Swaps in a minibinder against arsenate reductase

The target is arsenate reductase from Poribacteria bacterium: MSSTVMKKPKILFMCVANSCRSQMAEVLGLHYLGHKFDVYSAGSKPTQPNPYALKTLENFGYNTSTLFSKSFDQIPDDIDYAVSLCQEQELTCPTFSTTVTRLAWPMSDPASSSGSENEIQNVFAETLRSIEQRIVQFQQEQSEN

The starting binder, and first parent sequence, is: SSERERKIRKLIQWLEPILKAAKQFAKDVREALRKHGERGLSEEEIHEFEQRLRQIIDQLRIFFKRLAAL

The predicted pose of the binder on its target:
């Protein structure tokens, strides 16, 4: 009799710094996909979670206390889905094996926003909502198959 | 040896935020239990804590896998 436990597929969200977009995507991904997926994030030039990204997540009701930025060396070797949040001009994506399903959800880096505190916070909130829409759509597509 | 030494220092740098996250997780659990006393934690809240712990454990497993490869 087979004793094989079904392995949860692994999804990676990535951007350059792993400070804004991919951090928000990891938190949202854990919320929406965590029952069926193992969720990761990383960046090609990791820094630290951006304070506006953390505050935005907290304002939407998410815990951020254990987040930290990671490089691609700090994620599993066996990723199933790799999602780039980079815009086309950001040359950041590592090469993955042909068995990895690659998705591109290009989004502006909210860290480059300027203006008043409220204007910056609004840009981060819009980015979070955009990522959420993509994750919910992905979730639904996985259920339909 | 200097290449191996550099890789070891990099791994130690990875370990520090993982351990910091683990300590913060324990603090978060204690605080949640204190605040929710009689009410208890909802099934969703418990699941969320389980997912966060699993991520921390997985990060430690990756750390040790990289260490073993040195």
């Amino acid at each position: 009799m087979s004793s094989t436990v079904m392995k949860k597929p692994k999804i990676l969200f990535m951007c350059v710094a792993n400070s804004c977009r991919s951090q928000m995507a990891e938190v949202l991904g854990l919320h929406y996909l965590g029952h069926k997926f193992d969720v990761y994030s990383a960046g090609s030039k990791p820094t630290q979670p951006n304070p506006y990204a953390l505050k935005t997540l907290e304002n939407f009701g998410y815990n951020t206390s254990t987040l930290f930025s990671k490089s691609f060396d700090q994620i599993p070797d066996d990723i199933d889905y790799a999602v780039s949040l980079c815009q086309e001009q950001e040359l950041t994506c590592p090469t993955f094996s042909t068995t990895v399903t690659r998705l591109a959800w290009p989004m502006s880096d909210p860290a480059s926003s300027s203006g008043s505190e409220n204007e910056i916070q609004n840009v981060f909130a819009e980015t979070l909502r955009s990522i959420e829409q993509r994750i919910v759509q992905f979730q639904q597509e996985q259920s339909e198959n | 040896s200097s290449e191996r030494e550099r890789k070891i220092r990099k791994l130690i740098q990875w370990l520090e935020p993982i351990l910091k996250a683990a300590k913060q997780f324990a603090k978060d659990v204690r605080e949640a239990l204190r605040k929710h006393g009689e009410r208890g934690l909802s099934e969703e809240e418990i699941h969320e804590f389980e997912q966060r712990l699993r991520q921390i454990i997985d990060q430690l497993r990756i750390f040790f896998k990289r260490l073993a490869a040195l």

All structures, and all verdicts on whether binding rises, falls or holds, are computed rather than measured.

1. Q: For predicted binding, is the mutant with aspartate in place of Pro17 and arginine in place of Gln24 a gain, a loss or neutral? A: A gain, and it becomes the parent sequence. In the binder's first helix, Asp17 packs on target Phe68 as proline did, while Arg24 keeps target Ser65 but loses Thr66. Contacts elsewhere both form and break. Removing a helix-straining proline may help, but neither swap is tested alone.

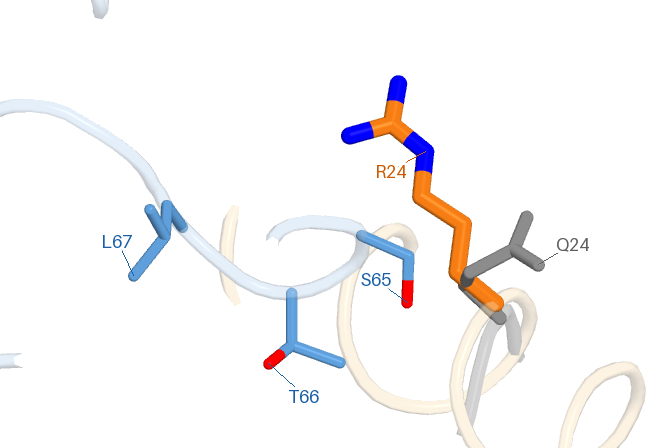
Arginine in place of Gln24 near target Ser65, Thr66 and Leu67, with the old side chain gray, the new one orange and target residues blue. Each close-up shows one of several predicted models, with close polar atoms joined by dashes; the text counts only contacts that most of the models share.

2. Q: Are aspartate in place of Glu48 and histidine in place of Arg52 worth keeping? A: Not especially; predicted binding barely changes, so the parent stays. Both sit in the second helix, where position 48 only grazes target Asn63 either way. Arg52 hydrogen-bonded to target Asn63 and Ser65; histidine bonds to the Asn63 backbone and adds packing on Thr66, apparently an even trade.

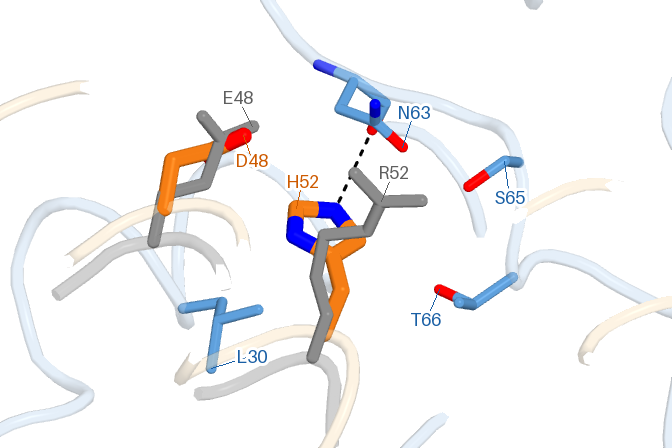
Histidine in place of Arg52 and aspartate in place of Glu48, with target Asn63, Ser65 and Thr66.

3. Q: Are histidine in place of Ala21 and lysine in place of Arg66 bad news for binding? A: Yes, predicted binding suffers badly, and no reliable complex emerges. Ala21 lay against target Thr66 and Phe68, where a ring may not fit. Arg66 formed a salt bridge with target Asp77 and bonded to the backbone of Asp73 and Ile75, a network lysine is less equipped to span. Either swap could be responsible.

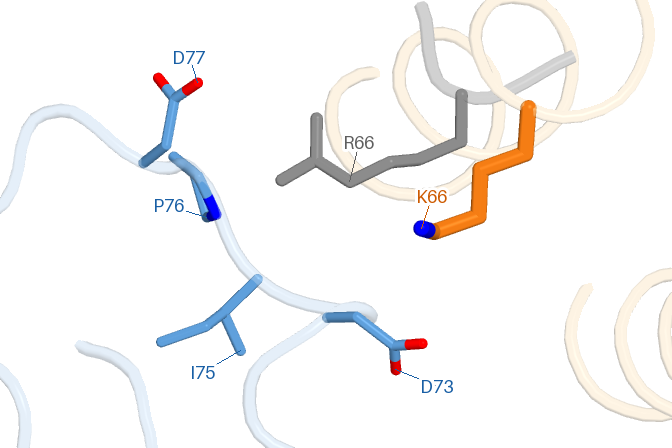
Lysine in place of Arg66, with target Asp73, Ile75 and Asp77.

4. Q: Gain, loss or neutral: leucine in place of Trp14, threonine in place of His47 and valine in place of Arg52? A: A large predicted loss. Leu14 keeps target Gln74 but loses Phe68, and Thr47 gives up the contact with target His35. Val52 packs on target Thr66 but cannot replace arginine's hydrogen bonds to Asn63 and Ser65. The shorter side chains seem to thin the interface in several places.

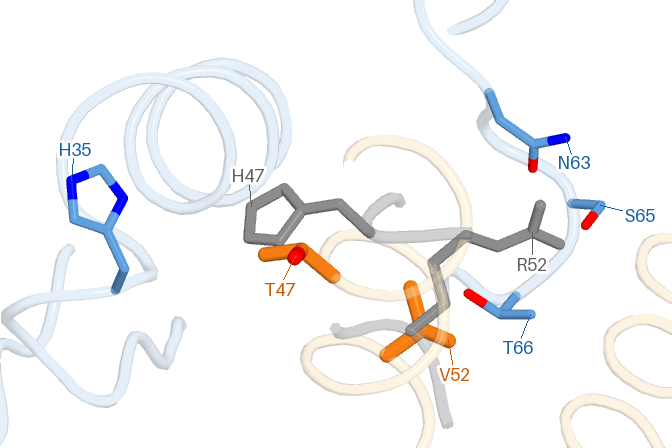
Valine in place of Arg52 and threonine in place of His47, with target His35, Asn63, Ser65 and Thr66.

5. Q: Would alanine in place of Arg24 and leucine in place of Arg61 be worth adopting? A: Not especially; predicted binding holds level. Alanine still packs on target Ser65, and position 61 has no lasting target contact in either form. This parent seems to need neither arginine.

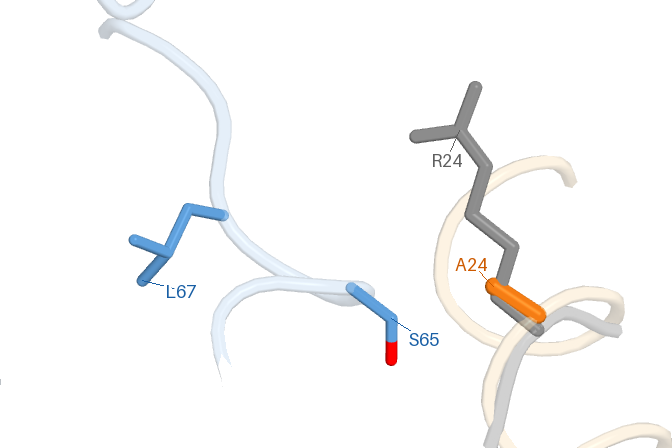
Alanine in place of Arg24, with target Ser65 and Leu67.

6. Q: Is it bad news to put glycine in place of Asp28, arginine in place of Gln59 and glutamate in place of Arg66? A: Yes, predicted binding falls sharply, with no dependable placement on the target. Asp28 bonded to target Asn63 and Ser65, while Gln59 packed on target Phe68 and bonded to the Gln74 backbone. Glu66 would face target Asp77 with a like charge. Repulsion is plausible, but the other swaps may also hurt.

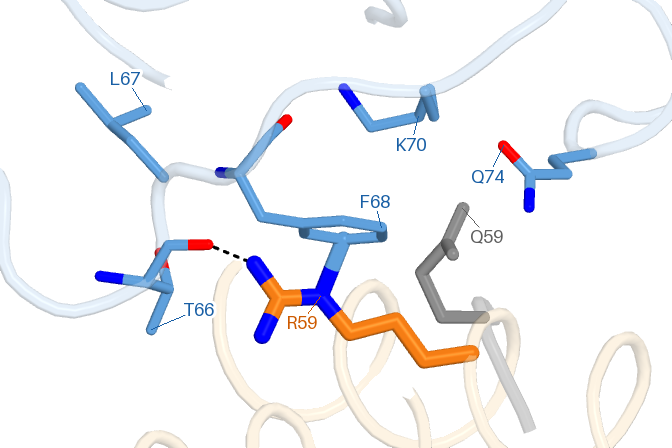
Arginine in place of Gln59, with target Phe68, Lys70 and Gln74.

7. Q: How would you label tryptophan in place of Phe25 with serine in place of Gln55: gain, loss or neutral? A: Neutral, by prediction. Either ring at 25 only brushes target Thr66. Serine loses glutamine's hydrogen bond to target Glu26 and most of its packing on Leu30. Binder Ile56 now packs on target Thr66, which may compensate.

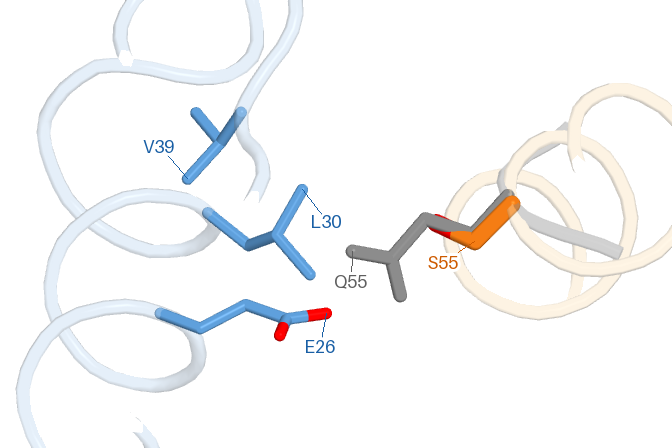
Serine in place of Gln55, with target Glu26, Leu30 and Val39.

8. Q: Are asparagine in place of Arg24, arginine in place of His47 and tryptophan in place of Ile56 worth keeping? A: No, predicted binding declines. Asn24 adds a bond to the target Ser65 backbone, and Trp56 packs on target Thr66. However, Arg47 loses histidine's bond to target His35, and binder Arg66 loses its bond to the target Ile75 backbone. These losses may outweigh the additions.

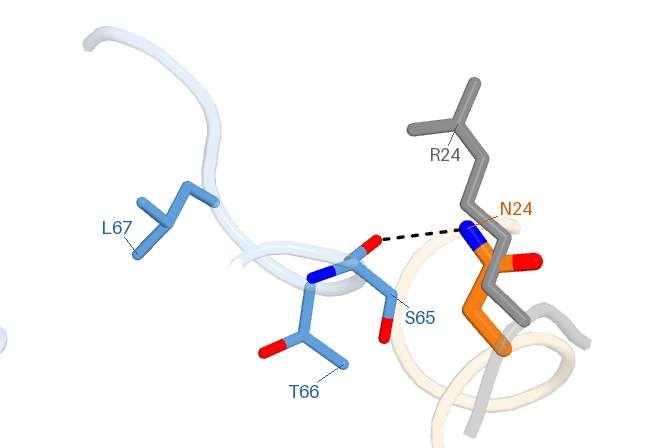
Asparagine in place of Arg24, with target Ser65, Thr66 and Leu67.

9. Q: Do tyrosine in place of Arg24 and phenylalanine in place of Glu48 spell bad news? A: No, the prediction is neutral. Tyr24 packs on target Ser65 as arginine did. Phe48 rests on target Asn63, which glutamate only skimmed, while binder Arg52 loses its bond to target Ser65. The aromatic bulk fits without evident benefit.

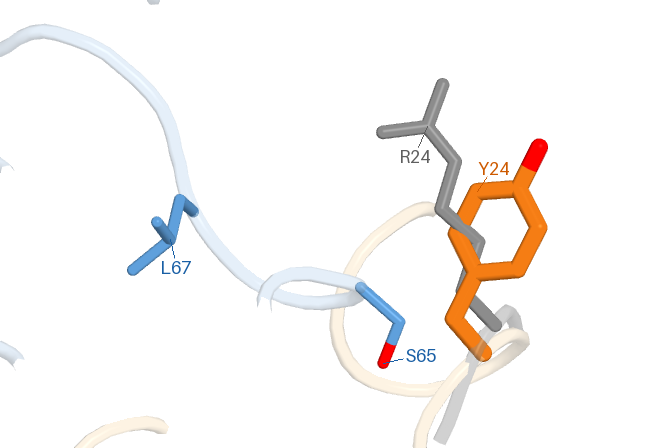
Tyrosine in place of Arg24, with target Ser65 and Leu67.

10. Q: Gain, loss or neutral: arginine in place of Asp17, phenylalanine in place of Ala21 and asparagine in place of Gln51? A: A large predicted loss. Arg17 still meets target Phe68, but the shorter Asn51 loses the bond to the target Leu30 backbone. Phe21 adds target Ser65 to its contacts, while binder Asp28 loses its bonds to target Asn63 and Ser65. The ring may be wedging the first helix away.

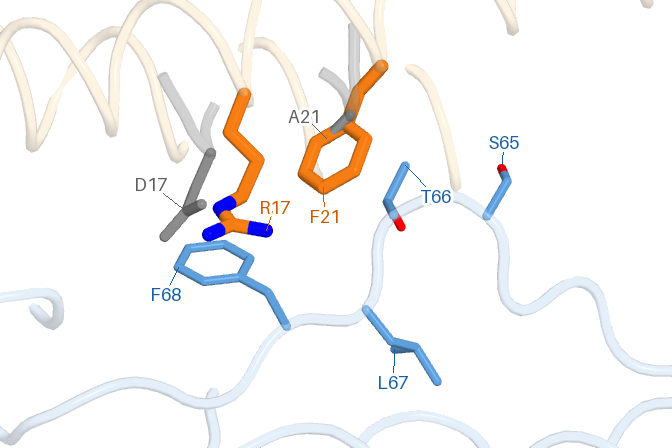
Phenylalanine in place of Ala21 and arginine in place of Asp17, with target Ser65, Thr66 and Phe68.

11. Q: Would valine in place of Asp28, phenylalanine in place of His47 and histidine in place of Arg52 be worth keeping? A: Yes, predicted binding improves, and this mutant becomes the parent sequence. Val28 gives up the bonds to target Asn63 and Ser65. Phe47 trades a hydrogen bond to target His35 for packing across Gly34 and His35. As in mutant 2, His52 bonds to the target Asn63 backbone, and binder Ile18, Arg24 and Phe25 gain contacts with target Phe68, Leu67 and Thr66, respectively. That mutant was neutral, so His52 alone seems an unlikely explanation.

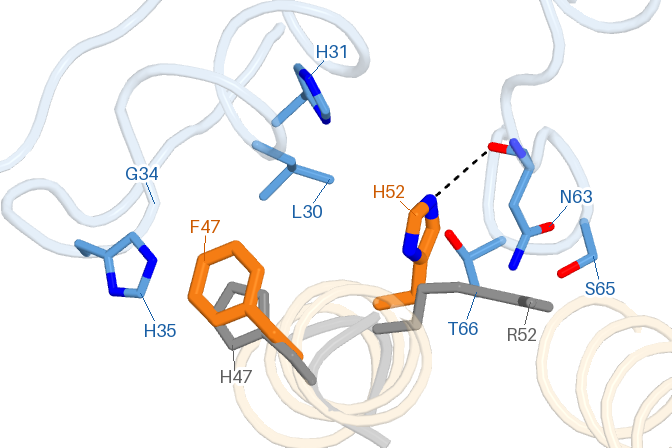
Histidine in place of Arg52 and phenylalanine in place of His47, with target Gly34, His35, Asn63 and Thr66.

12. Q: Are glutamine in place of Arg24 and histidine in place of Phe47 bad news? A: Yes, predicted binding suffers greatly, although both restore starting residues. Gln24 lacks arginine's bonds to the backbone of target Ser65 and Leu67. His47 keeps target His35 but loses Gly34, and binder Glu48 loses its bond to target His31. Arg24 may matter more in this parent, though the swaps cannot be separated.

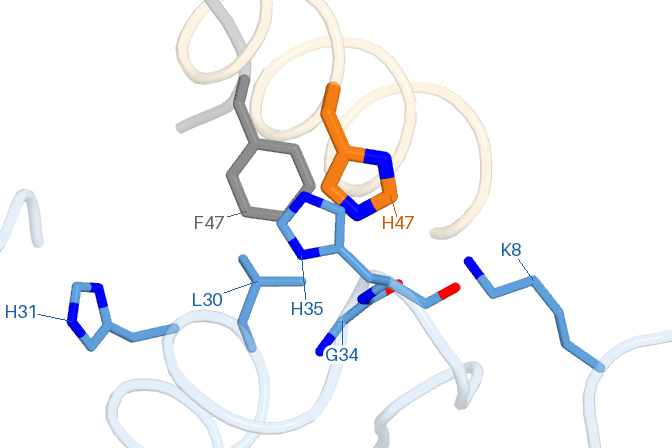
Histidine in place of Phe47, with target His31, Gly34 and His35.

13. Q: Which label suits methionine in place of Ala21, tryptophan in place of Phe49 and glutamate in place of Gln59: gain, loss or neutral? A: Loss, and a large one by prediction. Position 49 loses only a faint touch on target Asn63. Glu59, lacking an amide donor, loses the bond to the target Gln74 backbone. Met21 keeps target Thr66 and Phe68, but binder Ile18 and Phe25 lose their packing there, again suggesting crowding at 21.

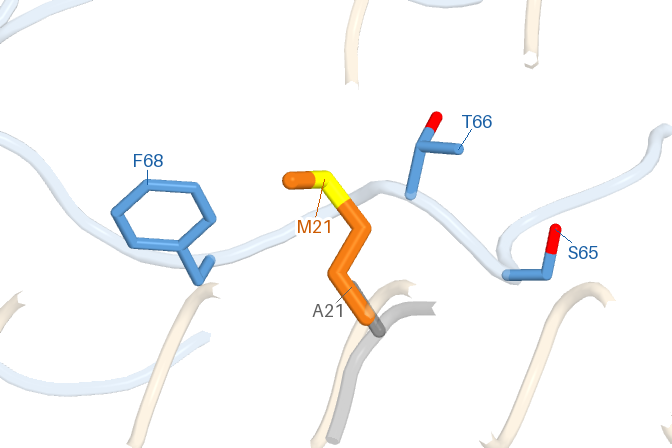
Methionine in place of Ala21, with target Ser65, Thr66 and Phe68.

14. Q: Are alanine in place of Glu31, isoleucine in place of Leu33 and arginine in place of Glu50 worth adopting? A: Not especially; predicted binding barely moves, and the parent stays. None of these positions steadily touches the target before or after. Binder His52 shifts its hydrogen bond from target Asn63 to Thr66 at no apparent cost.

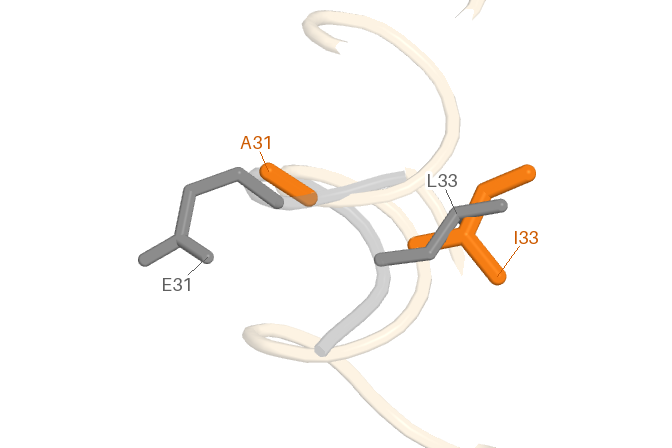
Alanine in place of Glu31 and isoleucine in place of Leu33, with no target residue near enough to draw.

15. Q: Is methionine in place of Phe47, with leucine in place of Ile62, bad news? A: No, it is predicted to be neutral news. Leu62 keeps target Ile75 and Pro76 but loses Gln74. Met47 leaves target Gly34 and His35, and binder Glu48 loses its bond to target His31. Those contacts therefore look dispensable here, which casts more suspicion on the swap at 24 in mutant 12.

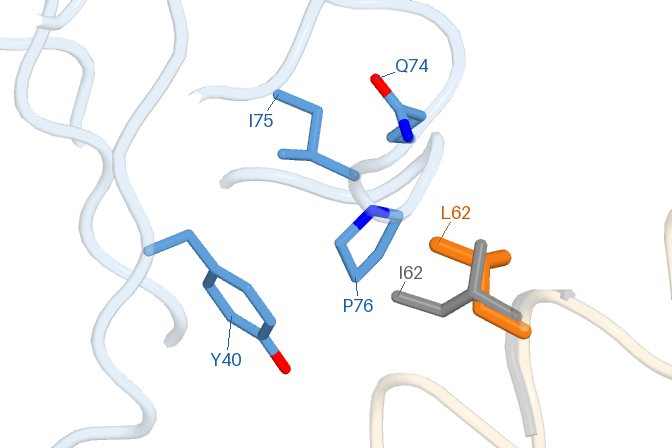
Leucine in place of Ile62, with target Gln74, Ile75 and Pro76.

16. Q: Gain, loss or neutral: valine in place of Ile18, lysine in place of Arg24 and tryptophan in place of Arg66? A: A predicted loss. Val18 still packs on target Phe68, but Lys24 loses the backbone bonds to target Ser65 and Leu67. Trp66 holds target Asp73 while losing the Ile75 bond and the Asp77 salt bridge. Arginine's branched, charged tip seems hard to replace at these sites.

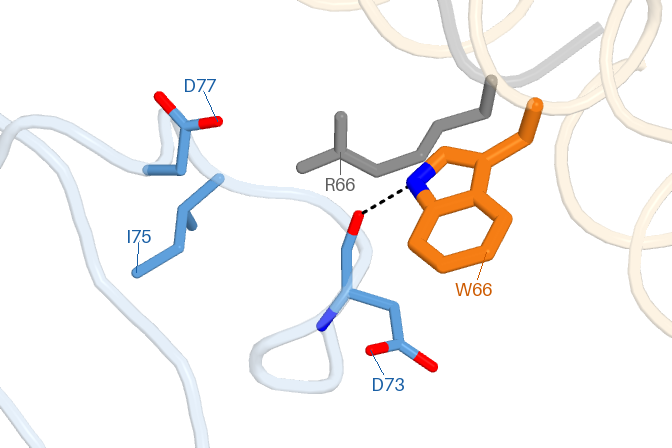
Tryptophan in place of Arg66, with target Asp73, Ile75 and Asp77.

17. Q: Would lysine in place of Phe25, glutamine in place of Glu48 and leucine in place of His52 be worth keeping? A: No, predicted binding drops steeply, and no trustworthy complex forms. Phe25 and His52 both packed on target Thr66, and Glu48 bonded to target His31. Leucine, like valine earlier, cannot supply the hydrogen bond from position 52 to target Asn63, which may be part of the cause.

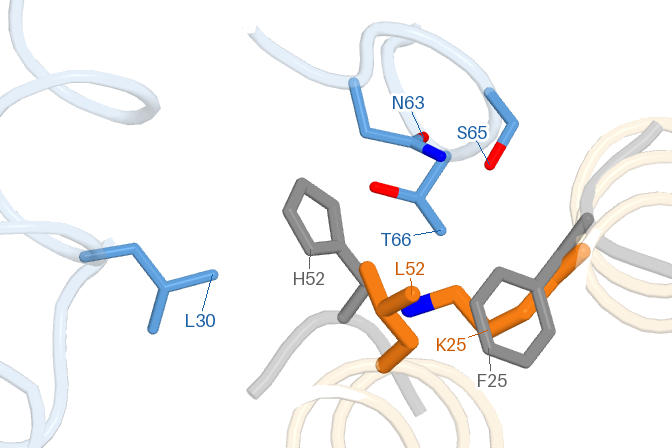
Leucine in place of His52 and lysine in place of Phe25, with target Asn63, Ser65 and Thr66.

18. Q: Are histidine in place of Ile18 and leucine in place of Ile62 bad news? A: Yes, predicted binding suffers severely. Leu62 keeps target Gln74, Ile75 and Pro76, and was tolerated in mutant 15. That points to His18, which scarcely reaches target Phe68. A polar ring is probably a poor substitute for isoleucine against this hydrophobic side chain.

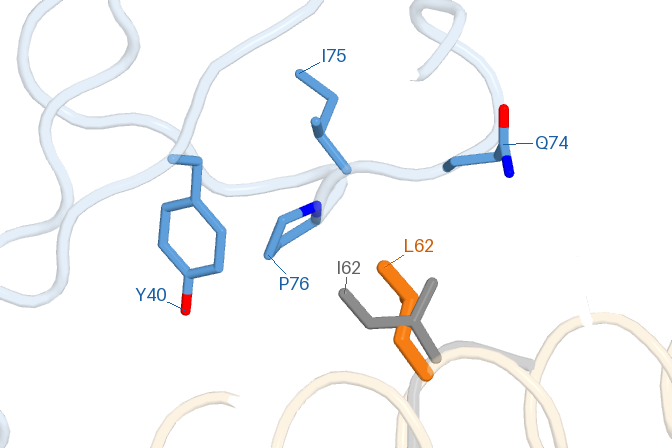
Leucine in place of Ile62, with target Tyr40, Gln74, Ile75 and Pro76.

19. Q: Gain, loss or neutral: asparagine in place of Asp17, tyrosine in place of Arg24 and methionine in place of Gln55? A: A predicted loss. Asn17 keeps target Phe68. Met55 packs on target Glu26 and Leu30 but loses the bond to the Val39 backbone. Tyr24, tolerated in the earlier parent, now forfeits bonds to the backbone of target Ser65 and Leu67. Added packing apparently does not repay the lost hydrogen bonds.

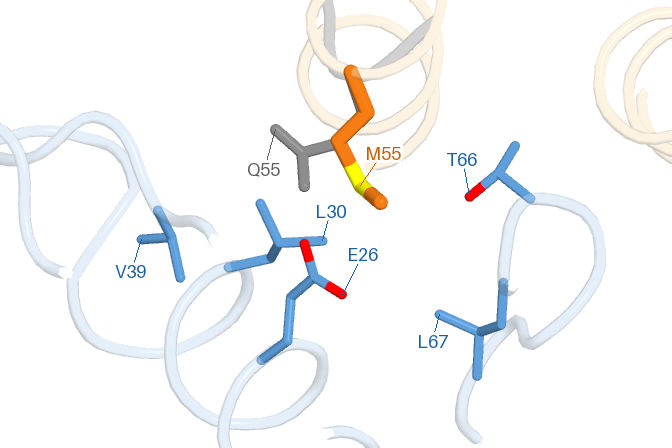
Methionine in place of Gln55, with target Glu26, Leu30 and Val39.

The best design overall is mutant 11, which carries Asp17, Arg24, Val28, Phe47 and His52 and is predicted to bind far better than the start: SSERERKIRKLIQWLEDILKAAKRFAKVVREALRKHGERGLSEEEIFEFEQHLRQIIDQLRIFFKRLAAL

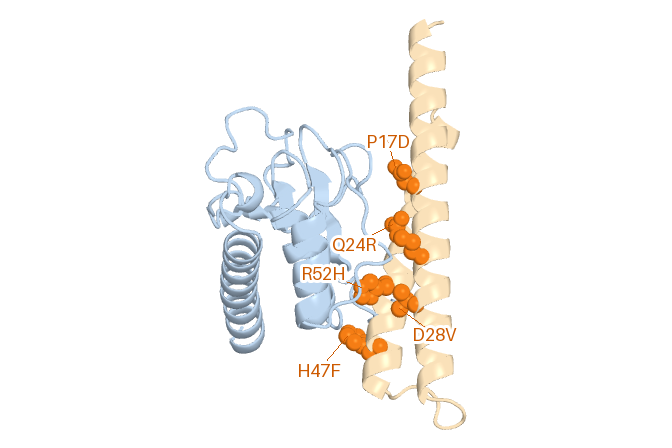
The whole final complex, with the target pale blue, the binder pale orange and side chains that differ from the start as orange spheres.

What this target wants is inferred from combined swaps, so single assignments are tentative. Against the target loop from Asn63 to Phe68, the predictions favor hydrophobic packing from binder Trp14, Ile18 and Phe25, a small residue at 21, arginine at 24 to reach the backbone, and a hydrogen-bonding histidine or arginine at 52.

Toward target Gln74 to Asp77, they favor glutamine at binder position 59, isoleucine or leucine at 62, and arginine at 66 for backbone bonds and a salt bridge. Binder Gln51 and Gln55 cover target Leu30, and Asp58, never varied, bonds to target Tyr40. Position 47 accepts phenylalanine or methionine, and positions 31, 33, 50 and 61 tolerate the swaps tried.

The predictions argue against bulk at 21, a polar ring at 18, aliphatic residues at 52, charge at 59, and replacing Arg66 or, once its backbone bonds have formed, Arg24.